# Substitutions in a minibinder against CheD

The target is the probable chemoreceptor glutamine deamidase CheD from Desulfohalobium retbaense.

Target sequence: MSVKVLGVGDMAVSRCPSDVLATYALGSCVGVALVDSYRCMAGLAHVALPDSRINPQKGQEQPGYFADTALEALLKEMAPADARLHPATYDVYLVGGADLRLPNDVFQIGRANLNRLDELFKYYGVRVAARDVGGTRSRTLKLFVGTGTLHLSTPGLPVRALQ

Starting binder: MSKKFKDKNKKKEIDEQLDALEKKLKKLKKKKGKKDKKFIKVLELYVTADDLAYNAEDYPEYYERVLKILKEALKLV

Modelled complex:
């Protein structure tokens, strides 16, 4: 078993049933998790900003940093080897996107990330299975590749499954 | 820094610097626009620092990373 810890702009995909993909203390960043219910396979990205067009070179070097490059890279890495036989089915989970600097969050980075991801989900035709987003608290996410389950923890609250 | 502790002075320092940087970043956006290369660079540094700051109270190594990022960002504004 290994725990792969993802920092800001990191992403990973795993087919190893004993792997845990984790990202801690999501603030305005968004944890984007994809689970393939037909293959024991999952991916996670720690997205910082919505649009790679502001810095295309960073999007190329660190695709997980931007919502658009992160989702594209996750979908590409998780694509089935024979898409004609197994239609790609991805459950998508979103965690984070908080506004921790209220009351005057002039940049609304959490909201901007979530809005861009919603546009991208429509574009790619992927299904959002669950979300725990917004608010003013950080979230820590652990994705268990073997079961396709997500555990969420927030300060002051018990750990819970996200489904 | 090898020990875990809560340090209200370090948390306060980080919050004050994030607030100062946010104000300068707002002014820079208004003056130069959201496509300006300097604005984008500082925004990326701000987002990284803000996201990591949540761990700084509990883990001294995150505190040092946040301060280093903030120092770089404040030099650009």
């Amino acid at each position: 078993m290994s725990v792969k810890v993802l920092g800001v702009g990191d992403m990973a995909v795993s087919r190893c049933p004993s792997d845990v993909l984790a990202t801690y203390a999501l603030g305005s960043c968004v944890g984007v998790a994809l689970v393939d219910s037909y293959r024991c396979m999952a991916g996670l990205a720690h997205v910082a900003l919505p649009d790679s067009r502001i810095n295309p070179q960073k999007g190329q070097e660190q695709p997980g940093y931007f919502a658009d490059t992160a989702l594209e890279a996750l979908l590409k890495e998780m694509a089935p080897a024979d898409a004609r036989l197994h239609p790609a089915t991805y459950d998508v989970y979103l965690v984070g996107g908080a506004d921790l600097r209220l009351p005057n969050d002039v940049f609304q980075i959490g909201r901007a990330n979530l809005n861009r991801l919603d546009e991208l989900f429509k574009y790619y035709g992927v299904r959002v299975a669950a979300r725990d987003v917004g608010g003013t608290r950080s979230r820590t996410l652990k994705l268990f590749v073997g079961t396709g389950t997500l555990h969420l923890s927030t300060p002051g609250l018990p750990v819970r499954a996200l489904q | 820094m090898s020990k875990k502790f809560k340090d209200k002075n370090k948390k306060k320092e980080i919050d004050e610097q994030l607030d100062a940087l946010e104000k300068k970043l707002k002014k820079l956006k208004k003056k130069k626009g959201k496509k300006d290369k300097k604005f984008i660079k500082v925004l990326e540094l701000y987002v990284t620092a803000d996201d990591l700051a949540y761990n700084a109270e509990d883990y001294p190594e995150y505190y040092e990373r946040v301060l280093k990022i903030l120092k770089e960002a404040l030099k650009l504004v």

All structures and binding outcomes here are computed predictions, not experimental measurements.

1. What does p.Lys34Glu, in a binder loop, do to the starting design? It is predicted to be neutral. Neither lysine nor glutamate holds a steady contact with the target, which may explain why reversing the charge matters little. The starting design is kept.

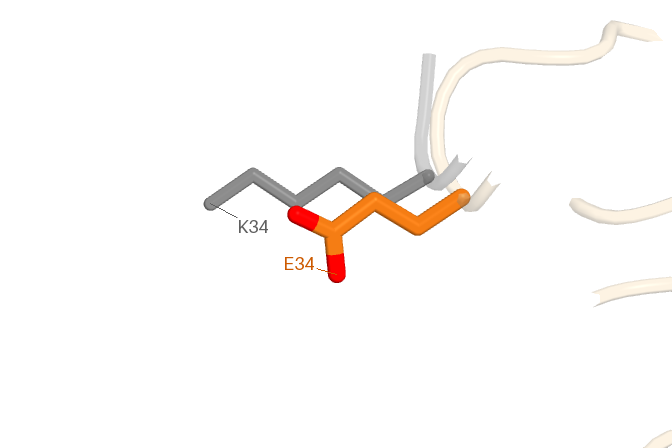
p.Lys34Glu, with no target residue near enough to draw; close-ups show old side chains in gray, new ones in orange and target residues in blue. Only one of the repeated predictions is pictured each time, with dashes for its possible hydrogen bonds; a bond that most other predictions lack is treated as absent in the text.

2. How does a candidate with p.Val47Met and p.Asp51Arg in helix 2 fare? The modelled interaction gets much weaker. Val47 lay against target Ala48, Leu49 and Ile109, while Asp51 hydrogen-bonded to target His46 and the Gly27 backbone. The candidate cannot be placed reliably; its longer side chains may not fit. Both substitutions are dropped.

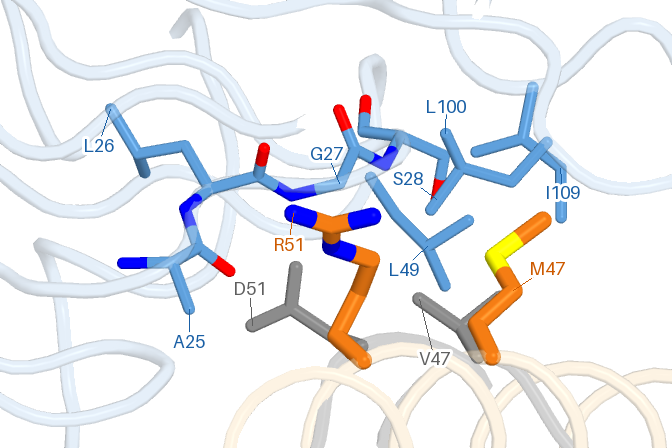
p.Asp51Arg and p.Val47Met laid onto the earlier pose, near target Gly27, Leu49 and Ile109.

3. What about p.Leu25Met and p.Lys26Asp in helix 1, with p.Leu43Ile in helix 2? This candidate is expected to reduce affinity and is set aside. Leu25 and Lys26 covered target Phe107 and Val106, respectively, and Leu43 grazed target Leu49 and Ile109. The new pose is too uncertain to show what replaces these contacts.

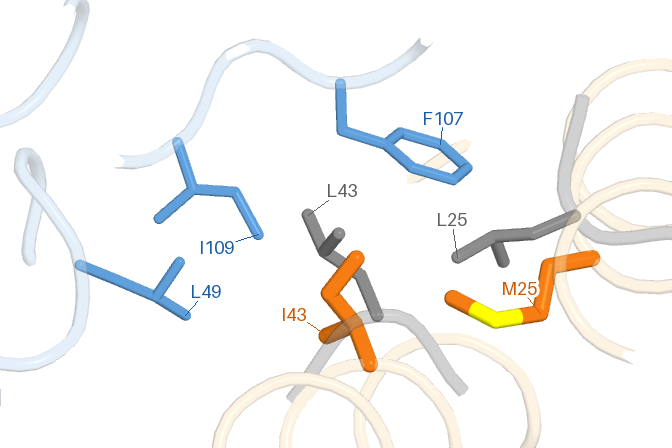
p.Leu43Ile and p.Leu25Met, with target Leu49, Phe107 and Ile109.

4. What follows from combining p.Asp19Glu, p.Glu22Ser and p.Asp51Asn? The modelled interaction gets much stronger. Ser22 hydrogen-bonds to target Asp105, replacing a glutamate that probably repelled it. Asn51 gives up the bond to target His46 but bonds to the backbone of Ala25, Gly27, Ser28 and Cys29, where aspartate bonded only to Gly27. Glu19 merely brushes the target. The credit cannot be divided here, and all three enter the best design so far.

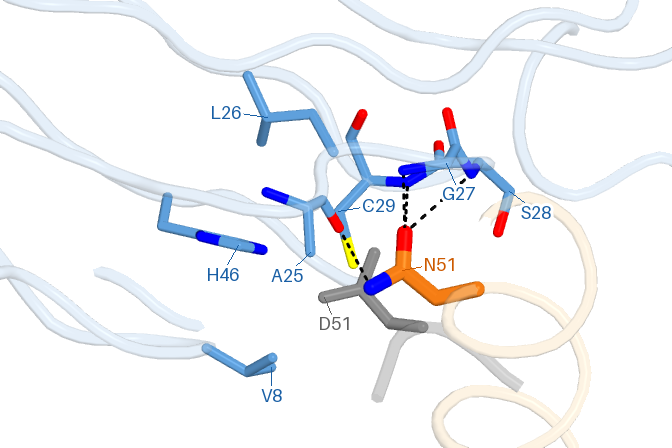
p.Asp51Asn beside target Ala25 to Cys29 and His46.

5. What does p.Lys34Glu do in this new background? It is predicted to be beneficial and is carried forward. Lys34 only skimmed target Ile54, whereas Glu34 rests against it, although binder Tyr46 and Asp50 lose contact with target Ile109. These small shifts do not clearly explain the gain, but a substitution's effect can evidently depend on its background.

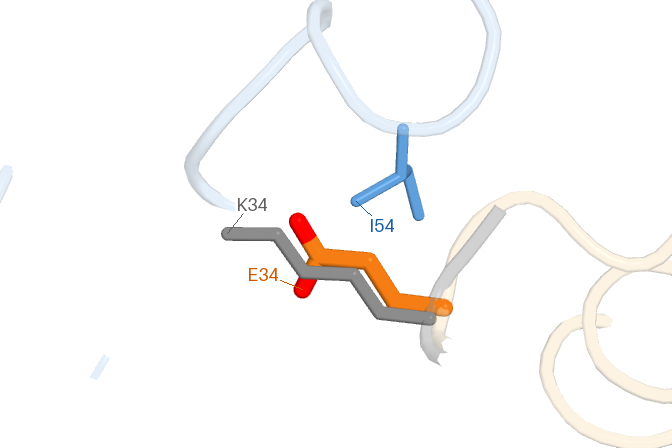
p.Lys34Glu next to target Ile54.

6. What happens with p.Asn51Asp alone? The modelled interaction gets weaker, so Asn51 stays. Aspartate keeps the backbone bonds to target Gly27, Ser28 and Cys29 but loses the one to Ala25. Asparagine's amide can donate as well as accept hydrogen bonds, which probably suits this loop better than a carboxylate that only accepts.

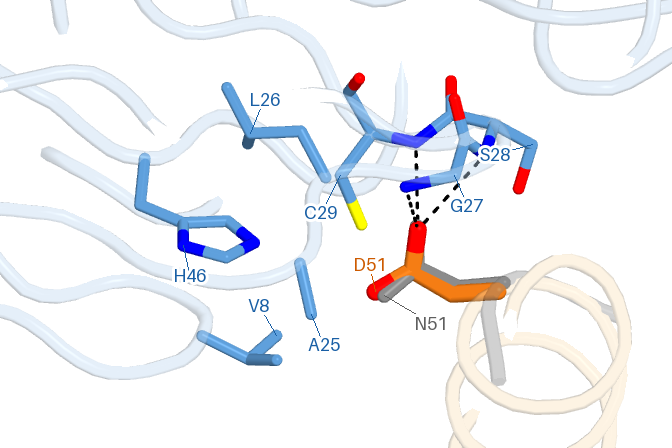
p.Asn51Asp beside target Ala25 to Cys29.

7. How do p.Lys11Arg, p.Phe39Leu and p.Tyr62Ser, one in each helix, affect binding? Together they are predicted to be strongly deleterious and are discarded. Arg11 keeps a positive charge near target Arg101 and now touches it. Leu39 loses a light contact with target Phe107, and Ser62 loses tyrosine's contact with target Ala25. Charge repulsion and lost aromatic surface may both contribute.

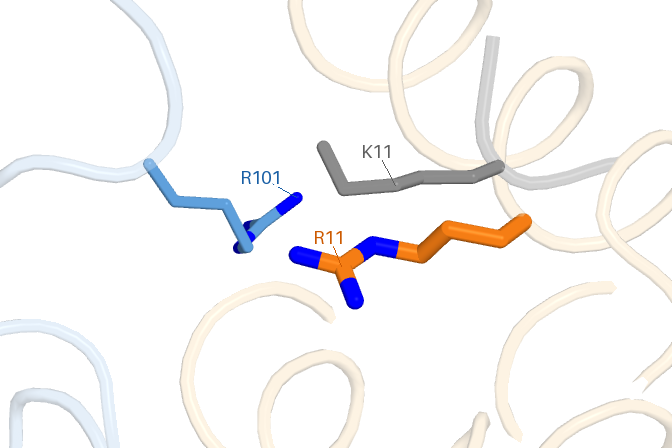
p.Lys11Arg near target Arg101.

8. Where do p.Asp15Glu, p.Asn51Asp and p.Tyr59Met lead? A large drop in affinity is expected, and none is kept. Glu15 preserves the salt bridge to target Arg101 but leaves Leu102, Asp51 again misses the target Ala25 backbone, and Met59 loses the ring's contact with target Pro155. The drop exceeds that for Asp51 alone, suggesting that the other substitutions add to the cost.

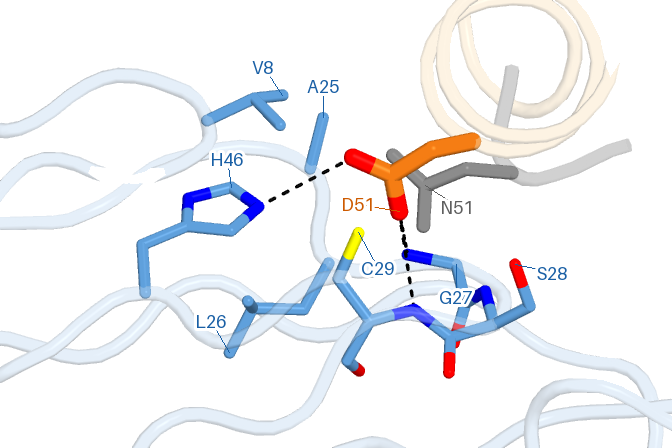
p.Asn51Asp with target Ala25, Gly27, Ser28 and Cys29.

9. What is the effect of p.Tyr46Gln with p.Tyr54Ile in helix 2? The pair is predicted to be deleterious and is dropped. Tyr46 hydrogen-bonded to target Asp105 and leaned on Phe107; glutamine makes only glancing contacts. Ile54 still meets the target's Ala98 loop, but has no hydroxyl to reproduce tyrosine's bonds to the backbone of Ala98, Asp99 and Arg101.

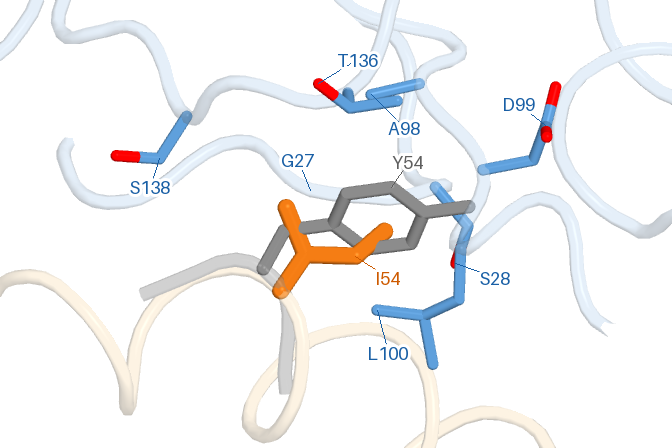
p.Tyr54Ile among target Gly27, Ala98, Asp99 and Leu100.

10. How does the binder respond to p.Tyr54Phe and p.Asn55His? Its modelled interaction weakens, and the best design so far stands. His55 retains asparagine's contact with target Ala25 and hydrogen bond to Ser138. Phe54 occupies much the same site as tyrosine but loses all the backbone bonds. The missing hydroxyl is the likelier cause, though it is not tested alone.

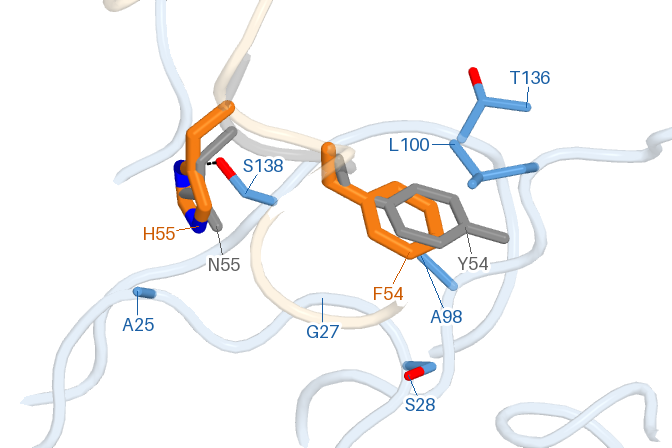
p.Tyr54Phe and p.Asn55His, with target Ala25, Ala98 and Ser138.

11. What comes of p.Ser22Asn with p.Tyr46Leu? The candidate is expected to reduce affinity sharply and is not kept. Both original side chains hydrogen-bonded to target Asp105. Asn22 bonds to the target Asn104 backbone instead, and Leu46 only skims target Leu100 and Phe107. Depriving Asp105 of both partners plausibly accounts for much of the loss.

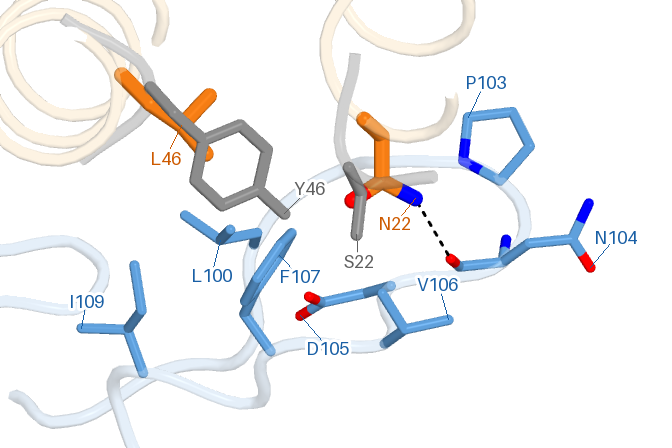
p.Ser22Asn and p.Tyr46Leu near target Asn104, Asp105 and Phe107.

12. What if helix 2 receives p.Glu44Arg and p.Asn51Lys? The modelled interaction becomes far weaker, with no dependable pose, and both are rejected. Glu44 formed a salt bridge with target Lys58, which arginine would be expected to repel. Lysine is probably too long to replace Asn51 against the target backbone, and its side chain cannot accept hydrogen bonds.

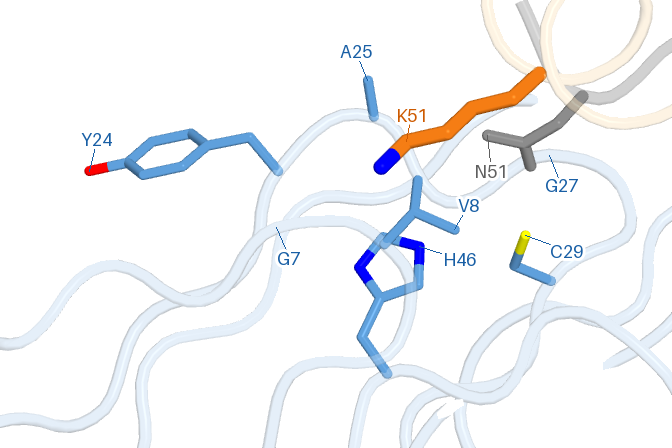
p.Asn51Lys near target Ala25, Gly27, Cys29 and His46.

13. How do p.Ile40Phe and p.Val47Ala, in the same helix, perform? They are expected to enhance affinity, and this candidate becomes the best design so far. Ile40 touched target Asn55, while the broader Phe40 also reaches Ile54, Lys58 and Phe66. Ala47 keeps target Leu49 but gives up Ala48 and Ile109, and binder Tyr46 regains Ile109. The ring's wider coverage may drive the gain, but neither substitution is isolated.

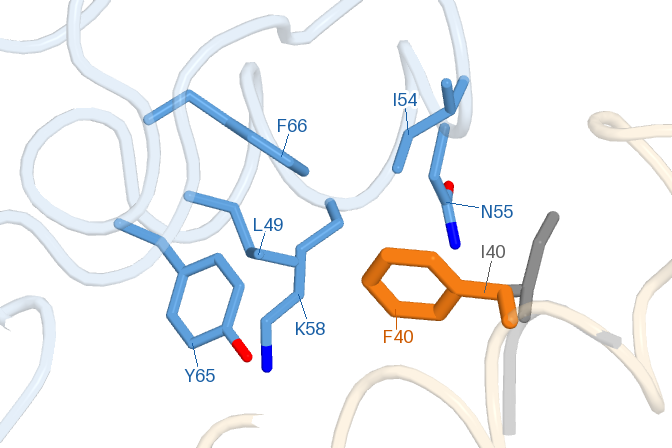
p.Ile40Phe among target Ile54, Asn55, Lys58 and Phe66.

14. What results from p.Glu19Trp plus p.Tyr54Thr? The predicted effect is deleterious, so neither is adopted. Position 19 trades target Leu102 for Asn104. Thr54 touches only target Gly27, and its hydroxyl apparently sits on too short a side chain to make tyrosine's backbone bonds. Binder Asp15 also loses its salt bridge to target Arg101.

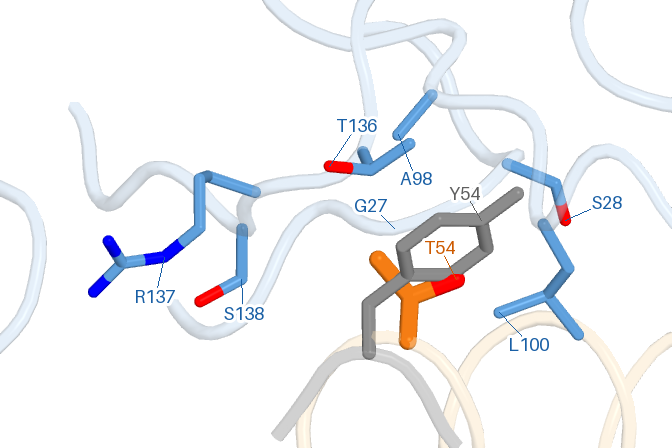
p.Tyr54Thr with target Gly27, Ala98 and Thr136.

15. Does p.Lys35Thr, in the binder loop, change anything? The modelled interaction gets weaker, and Lys35 remains. Lysine only brushed target Arg53 and Ile54, threonine makes no lasting contact, and binder Phe39 gains one with target Ile54. These contacts offer no clear explanation.

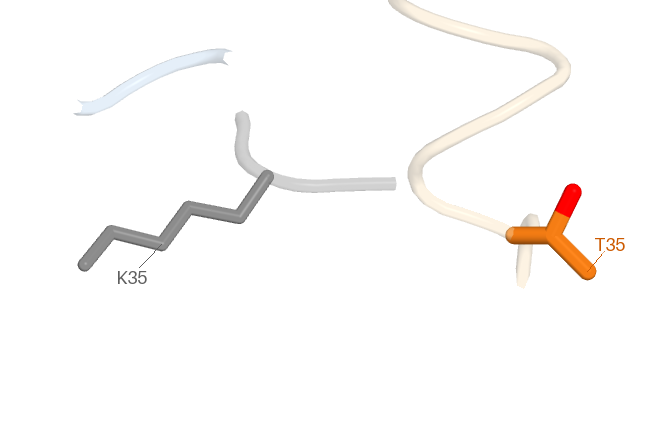
p.Lys35Thr, with the old binder laid onto the new pose and no target residue near enough to draw.

16. What does p.Tyr46Ile do on its own? It is predicted to be strongly deleterious and is discarded. Isoleucine still touches target Phe107 but loses Ile109 and the hydrogen bond to Asp105, and binder Ser22 loses its Asp105 bond too. As the glutamine and leucine candidates also suggest, this site seems to need both tyrosine's ring and its hydroxyl.

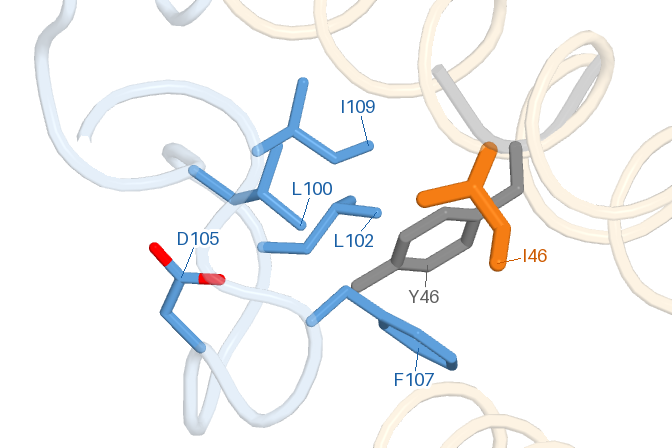
p.Tyr46Ile with target Asp105, Phe107 and Ile109.

Candidate 13 is the best overall, with a confidently modelled interface and much stronger predicted binding than the starting design. It carries p.Asp19Glu, p.Glu22Ser, p.Lys34Glu, p.Ile40Phe, p.Val47Ala and p.Asp51Asn.

Final binder: MSKKFKDKNKKKEIDEQLEALSKKLKKLKKKKGEKDKKFFKVLELYATADNLAYNAEDYPEYYERVLKILKEALKLV

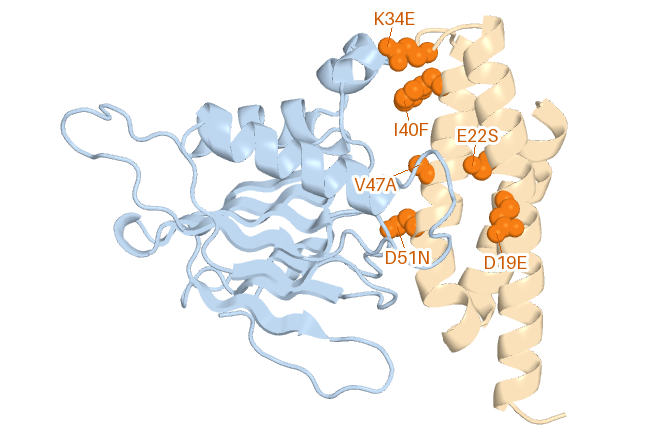
The final complex, with the target in pale blue, the binder in pale orange and side chains that differ from the start as orange spheres.

The predictions favor a binder whose helix 2 hydrogen-bonds to the target's loops: Asn51 to the backbone of Ala25 and Gly27 to Cys29, Tyr54 to the backbone of Ala98, Asp99 and Arg101, and Tyr46 to Asp105 while covering Phe107 and Ile109. Single substitutions support Asn51 and Tyr46 directly; the evidence for Tyr54 comes from combinations.

Around this core, the favored design offers target Asp105 a small neutral donor, Ser22, and meets target Arg101 and Lys58 with the acids Asp15 and Glu44. It spreads Phe40 over target Ile54 and Phe66, sets a small Ala47 against target Leu49, and keeps Tyr59 and Tyr62 on target Pro155 and Ala25. The predictions argue against a charged side chain at binder position 51, replacing Tyr46 or Tyr54, and placing like charges opposite target Asp105, Arg101 or Lys58.